Ranking nanobody variants against N-alpha-acetyltransferase 40

The target was N-alpha-acetyltransferase 40 from Sordariomycetes.

Target sequence: MSLIRPTCMSDGDLEACYILVEETSGEDYRTSSLGWHPATKKKEMRSPDLRYILVKDSKDHIKGFTSFMPTFENHGPVVYCYEIHLKPELQGTGLGKKLMGYFTDVAENIPSVEKAMLTCFVSNKSALKFYEKLGFAKDDYSPRERKLRGGKVVIPDYVILSRQTTSKRVEASRAHEPGLR

Starting nanobody, numbered sequentially rather than by an antibody scheme: QVQLVESGGGLVQAGGSLRLSCAASGSIRRMNTMGWYRQAPGKQRELVAAITSLDVTNYADSVKGRFTISRGNAKNTVYLQMNSLSVEDTAVYYCAASSRFQPLFDFSEEFFQYWGQGTQVTVSS

Computed backbone of the complex, before any changes:
């Protein structure tokens, strides 16, 4: 597997990735307050900042992918997973963990990067459990519940999840030990 | 600390144009989303336009075709070109910004970490 820029992907491959996003997450978007916006999603997927890892069968048909970008989040350097999707027949096979492994390895291999990050719909309970098992937790800047007048609670449609890089975790542990160094 | 400073507001005749600017200053590595909200008297604050770090724009239906949002070359400045103004566009316009990256189309107020003081736009008939 290799990193591919959108400018090096065929229009057919990008369209197949878009269709897969709609197939796996389109209903989550449509039932959320955010909605599903095809033209905007396609434009975002072509951003030159993104890097893709594609999963293809022996006939070169797209069966899954992940896309991500190095960026800054709340002024800190991160790698943000923009999309990760598998065809249903590949789910539960360990391939999702492998794709996430490549994504998190990219974050670990960039020396200044502090976190690997992603966004997940609250409605996608299986994905939330999957990310938790991989060491992701709710980021400090994830949307918070809001209590309205009359006791009603507005629950966000999604959470932002993050995992600190190994070097960042070691650095934080040293900061908590007086007299170390 | 980040500060947002708006400029370009004022009084204009209906049918006229204004250009709002907002500059972010302080310890900024990247401002991932910038945009404009407005609040007319007696109304809730509403999104006018936003632009992401991926150069994707979002506009309120009421301003589509008349307003254009854009970013400066350094990506820490945002502009709102307002054409064909009407009395209904009279409001305080607030610059909003976030250093958060959000791949969903969430332009809700809670994702904007930084807010300007607002600039008054008044459109006379």

All structures and binding outcomes here were computed predictions, not laboratory measurements.

The first variant, R30G+F101V+F105N, was predicted to bind far more strongly than the start. In CDR1, Gly30 gave up arginine's salt bridge to target Asp49 and hydrogen bond to Thr71. In CDR3, Val101 no longer reached target Met69 but still lay against Tyr80 and Tyr82 and kept a backbone hydrogen bond to Glu73. Asn105 traded a broad aromatic contact for a hydrogen bond to target Glu44. Elsewhere, binder Arg29 gained a backbone hydrogen bond to target His75. These mixed changes did not readily explain so large a gain. All three substitutions were carried forward in the incumbent, the best design so far.

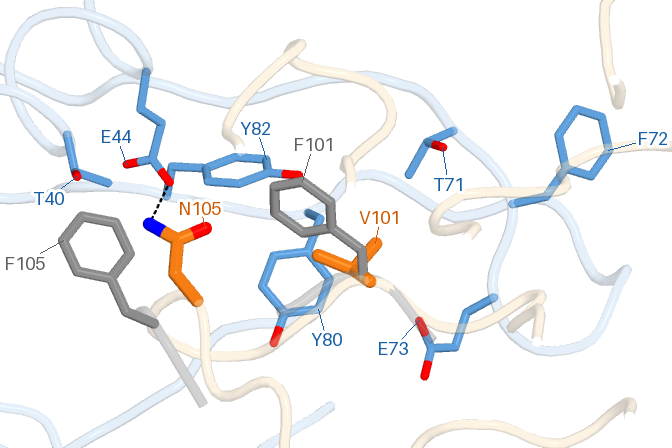
F101V+F105N near target Glu44, Glu73, Tyr80 and Tyr82, with old side chains gray, new ones orange and target residues blue. In every panel, a dashed line is a polar contact in that particular model; the text follows the consensus of the predictions, so the two can differ.

With R100L+V101M+E110F, predicted binding was weaker than the incumbent's. Each new side chain found partners on the target: Leu100 met Tyr141 and Ile160, Met101 reached Met69, and Phe110 lay against Arg146 and Val154. However, the backbone hydrogen bonds from binder Arg29 to target His75 and from binder Ser99 to target Asn74 disappeared. The added hydrophobic contact may not have repaid those losses, and the incumbent stayed.

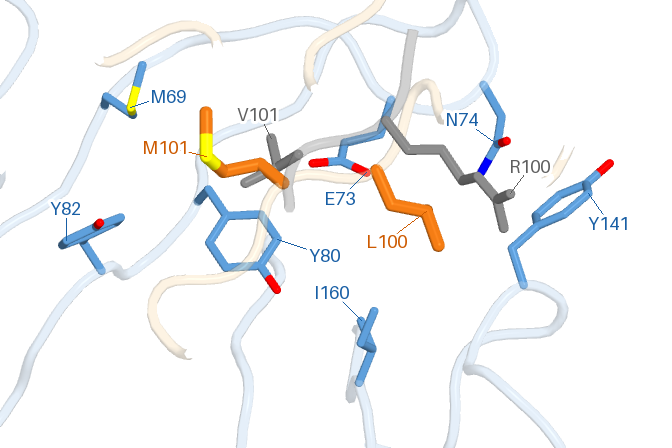
R100L+V101M beside target Met69, Tyr80, Tyr82, Tyr141 and Ile160.

S27P+E110S left predicted binding about the same. Pro27 lost serine's backbone hydrogen bond to target His75, but binder Ile28 and Arg29 settled against that histidine, perhaps compensating. Binder Glu110 had only grazed target Pro143 and Arg146, so serine had little to lose there. Neither substitution was kept.

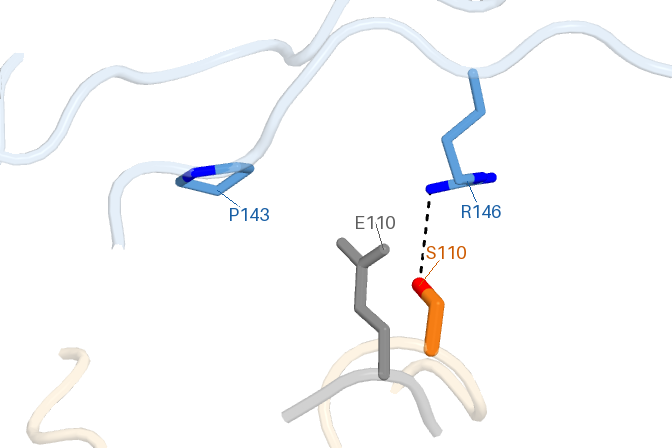
E110S beside target Pro143 and Arg146.

L54I+D106W was predicted to impair binding greatly. In CDR2, Leu54 had nestled among target Glu44, Ser47, Met69 and Tyr82, whereas isoleucine, equally hydrophobic but branched nearer the backbone, reached only Ser47 and Met69. Binder Asp106 had rested against target Leu34 and hydrogen-bonded to Tyr158, while the bulky tryptophan found no lasting contact. Either loss could have been responsible, and the variant was dropped.

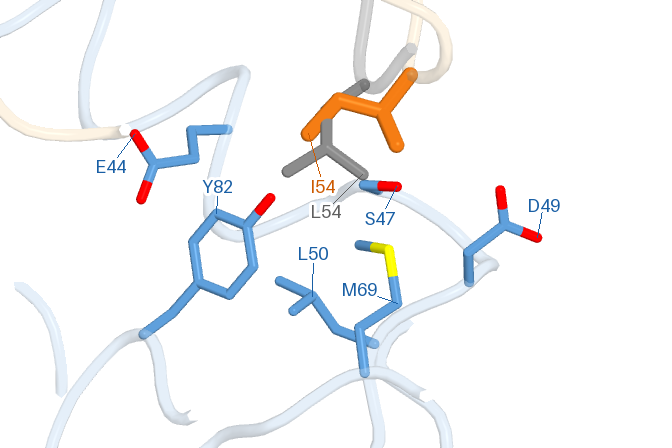
L54I among target Glu44, Ser47, Met69 and Tyr82.

The variant S53G+L54P+D106P was expected to be a much weaker binder and was set aside. It could not be placed reliably on the target, so its contacts were unknown. Binder Ser53 had been peripheral, but Leu54 and Asp106 had both been well engaged. Proline restricts the backbone and could plausibly have distorted both loops, besides removing those side chains.

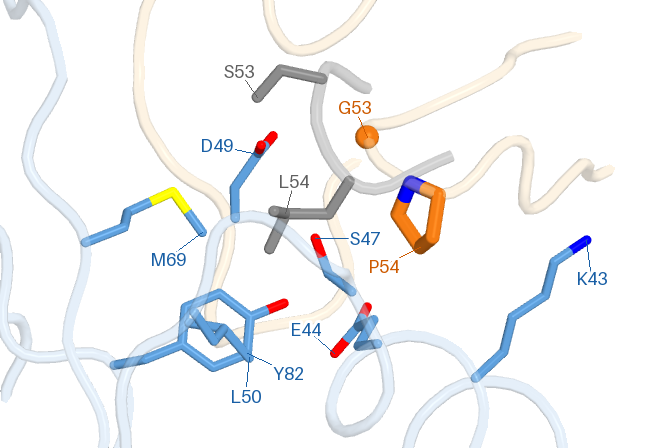
S53G+L54P with target Glu44, Ser47, Asp49, Met69 and Tyr82.

For G30F+P103A+L104Y, the predicted effect was strongly negative, and again no trustworthy bound arrangement emerged. In the incumbent, Pro103 touched target Thr119, Tyr158 and Ile160, while Leu104 filled a largely hydrophobic pocket formed by target Tyr29, Leu34, Thr119, Phe121 and Tyr158. Loosening this part of CDR3 while enlarging its pocket residue may have spoiled the fit, although the new bulk at binder position 30 could also have mattered. The incumbent was retained.

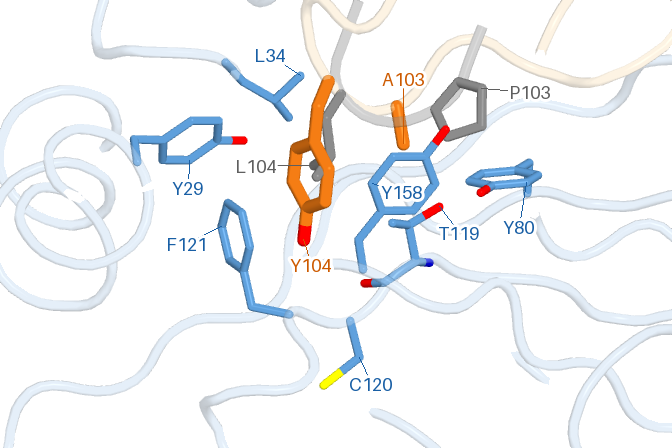
P103A+L104Y with target Tyr29, Leu34, Thr119, Phe121 and Tyr158.

V56H+S99L+N105R made predicted binding far weaker. Leu99 still touched target His75 but lost serine's backbone-to-backbone hydrogen bond with Asn74. His56 leaned on target Thr40 where valine had met Glu44, and binder Leu54 lost contact with target Tyr82. Arg105 did form a salt bridge with target Glu44, but an attractive charge pair was not enough to rescue the variant, which was discarded.

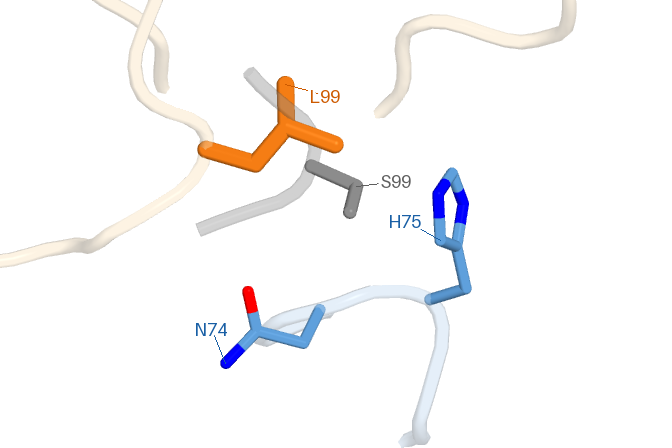
S99L beside target Asn74 and His75.

S27T+L54V+S99Y was predicted to impair binding severely. The shorter Val54 retained only target Ser47 from leucine's partners. Tyr99 lost the backbone bond to target Asn74 and merely brushed Phe72 and Glu73. CDR1 also loosened, as binder positions 27, 29 and 32 lost their hydrogen bonds to target His75 or Phe72. Damage at two separate patches probably accounted for the drop, and nothing was carried forward.

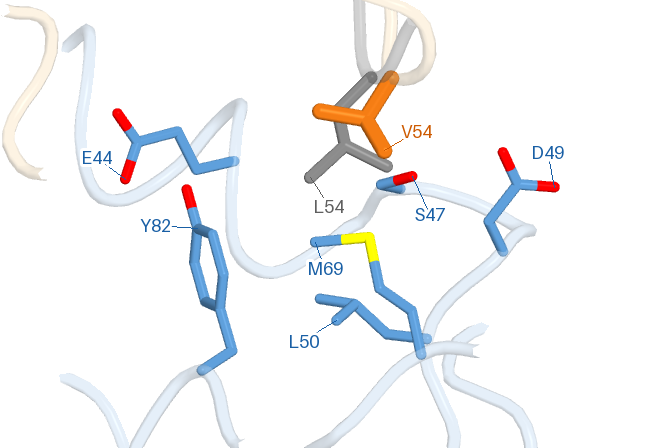
L54V among target Glu44, Ser47, Met69 and Tyr82.

The predicted effect of G30R+S99P+L104P was large and negative. Arg30 lay against target Phe72 without recovering its original salt bridge, and Pro99 preserved the backbone bond to target Asn74. The clearest loss was at Pro104, which only skimmed target Tyr158 and left leucine's pocket mostly empty. That vacancy was a likely cause, though it was not tested alone. The incumbent stood.

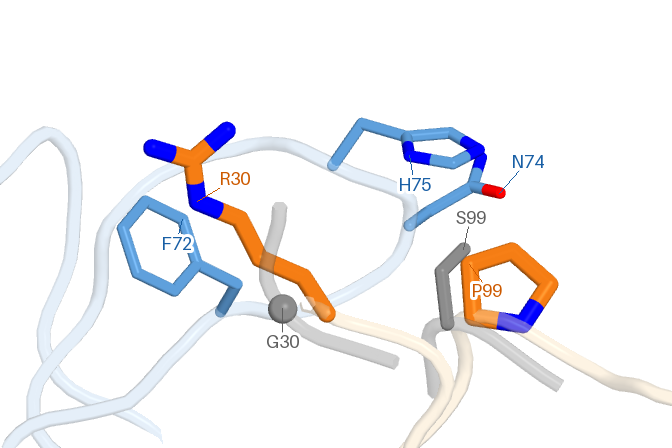
G30R+S99P near target Phe72, Asn74 and His75.

L104Y+D106A was expected to give a weaker binder. Tyr104 kept all of leucine's pocket partners and added hydrogen bonds to the target backbone at Thr119, Cys120 and Phe121, so the modelled pocket could hold a larger ring. Ala106 still touched target Leu34 but could not hydrogen-bond to Tyr158. That loss, or the cost of burying tyrosine's hydroxyl, may have outweighed the new bonds. The pair was not adopted.

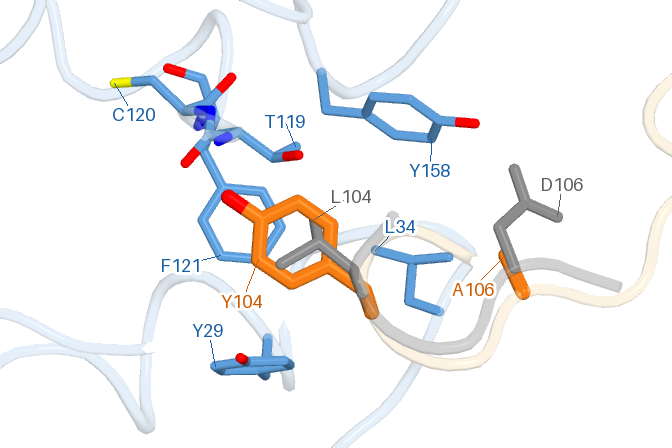
L104Y+D106A among target Leu34, Thr119, Cys120, Phe121 and Tyr158.

With R29T+L54D+N105S, predicted binding was much weaker, and the complex was too uncertain for contacts to be read. Asp54 would have put a negative charge where leucine had lain, against target Met69 and the like-charged Glu44, probably a poor match. The shorter Thr29 and Ser105 may also have lost their respective holds on target Phe72 and Glu44. The incumbent remained.

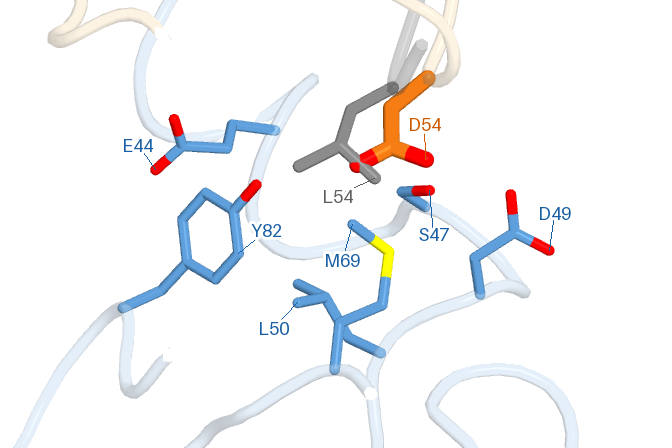
L54D, laid onto the incumbent's pose, near target Glu44, Asp49, Met69 and Tyr82.

L54N+D55Q+E110V was predicted to impair binding. Asn54 exchanged leucine's broad contact for a hydrogen bond to target Ser47. Gln55 made a backbone hydrogen bond to target Lys43, and Val110 found a nonpolar patch at target Pro143, Val154 and Pro156, while binder Arg29 lost its bond to target His75. The result fitted a preference for leucine's shape and nonpolar surface at position 54, and the variant was dropped.

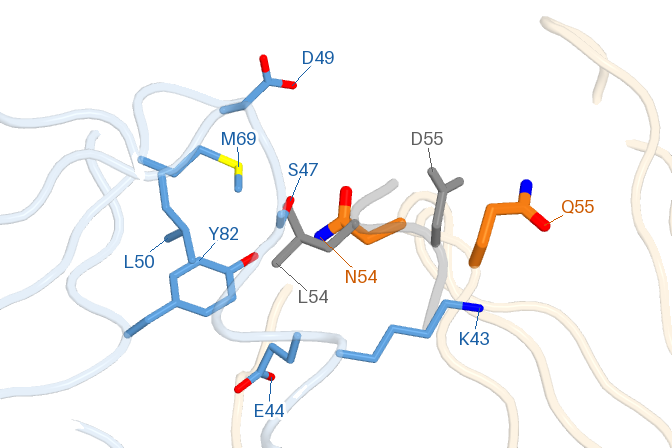
L54N+D55Q beside target Lys43, Glu44, Ser47 and Met69.

Q102N+N105F was predicted to improve binding. Phe105, the starting residue, replaced a hydrogen bond to target Glu44 with contact along the helix at Thr40, Lys41 and Glu44, whose side-chain carbons can support an aromatic ring. Asn102 only brushed target Glu44, where glutamine had had no steady partner. Binder Leu54 also extended its contacts to target Asp49 and Leu50. The ring seemed the likelier contributor, but neither substitution was isolated. Both entered the new incumbent.

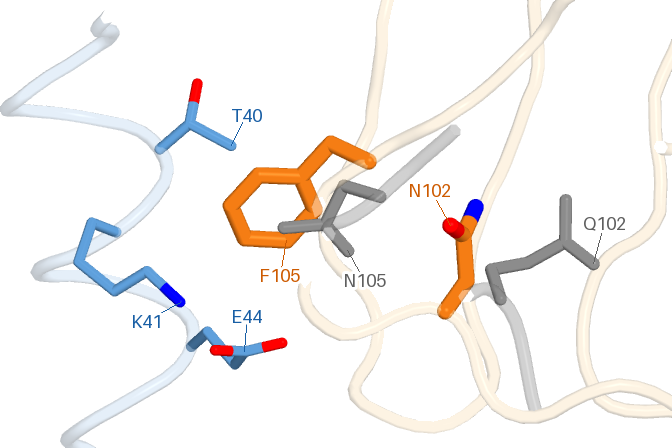
Q102N+N105F beside target Thr40, Lys41 and Glu44.

Against this incumbent, R29K+P103F had a strongly negative predicted effect. Lys29 stayed on target Phe72 but lost the backbone hydrogen bond to His75. Phe103 kept proline's contacts with target Tyr80 and Tyr82 and added Met69, yet lost a backbone bond to Lys41. Binder Leu54 also withdrew from target Asp49 and Leu50. Proline's control of loop shape may have been worth more than extra surface. Neither substitution was kept.

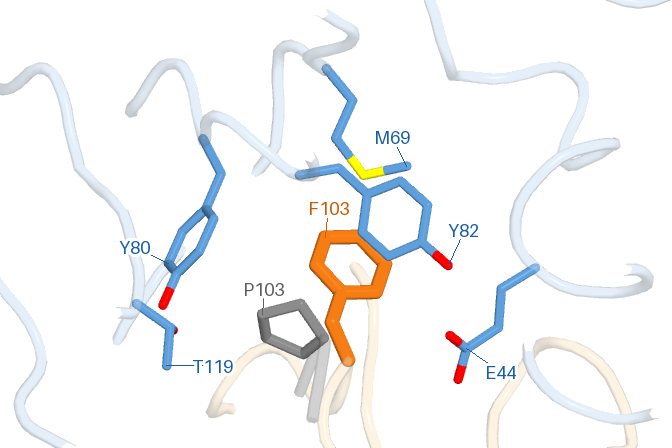
P103F among target Met69, Tyr80 and Tyr82.

F105Y+D106S made predicted binding weaker. Although only a hydroxyl larger, Tyr105 left the target helix and touched Leu34 instead. Ser106 kept neither of aspartate's target partners, Leu34 and Tyr158, and binder Arg100 and Pro103 lost hydrogen bonds to target Tyr141 and Lys41, respectively. Two small changes appeared to have unsettled much of CDR3, and the incumbent stayed.

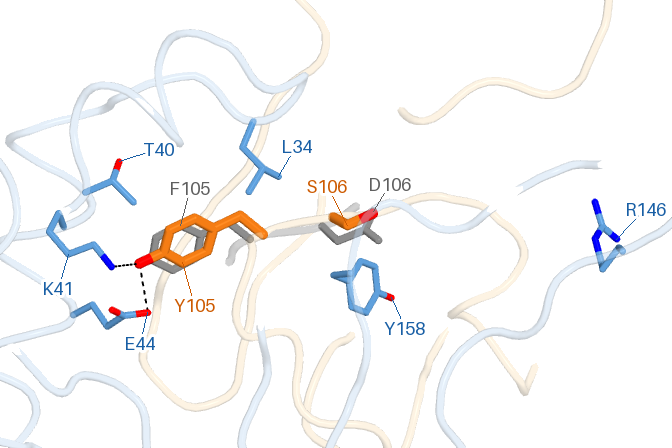
F105Y+D106S near target Leu34, Thr40, Lys41, Glu44 and Tyr158.

The best design overall was therefore the one produced by Q102N+N105F. It differed from the start by R30G+F101V+Q102N and was predicted to bind far more strongly.

Final sequence: QVQLVESGGGLVQAGGSLRLSCAASGSIRGMNTMGWYRQAPGKQRELVAAITSLDVTNYADSVKGRFTISRGNAKNTVYLQMNSLSVEDTAVYYCAASSRVNPLFDFSEEFFQYWGQGTQVTVSS

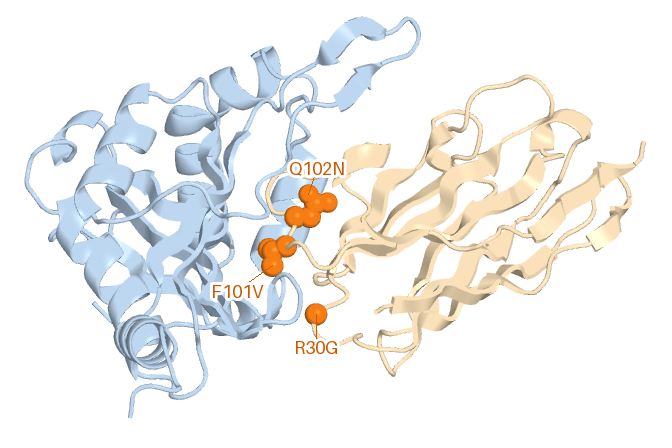
The final complex, with the target pale blue, the binder pale orange and side chains that differ from the start as orange spheres.

Because substitutions always came in groups, the preferences at single positions were inferences. The predictions favored a binder with hydrophobic anchors of particular shapes: Leu54 against target Met69 and Tyr82, Leu104 in the pocket lined by target Tyr29, Leu34 and Phe121, and Phe105 along the target helix from Thr40 to Glu44. They also favored compact Val101 and rigid Pro103 over target Tyr80 and Tyr82, with Gly30 and Asn102 at the margins. The preferred polar residues were Asp106, hydrogen-bonded to target Tyr158, and a small Ser99, which joined Arg29 and Asn32 in holding the target stretch from Phe72 to His75.

The predictions disfavored variants with polar, beta-branched or proline residues at binder position 54, bulk at 99, or replacements for Pro103, Leu104 or Asp106. New contacts, such as those of hydrophobic residues at binder position 110, did not improve predicted binding when anchors or backbone hydrogen bonds were lost alongside them.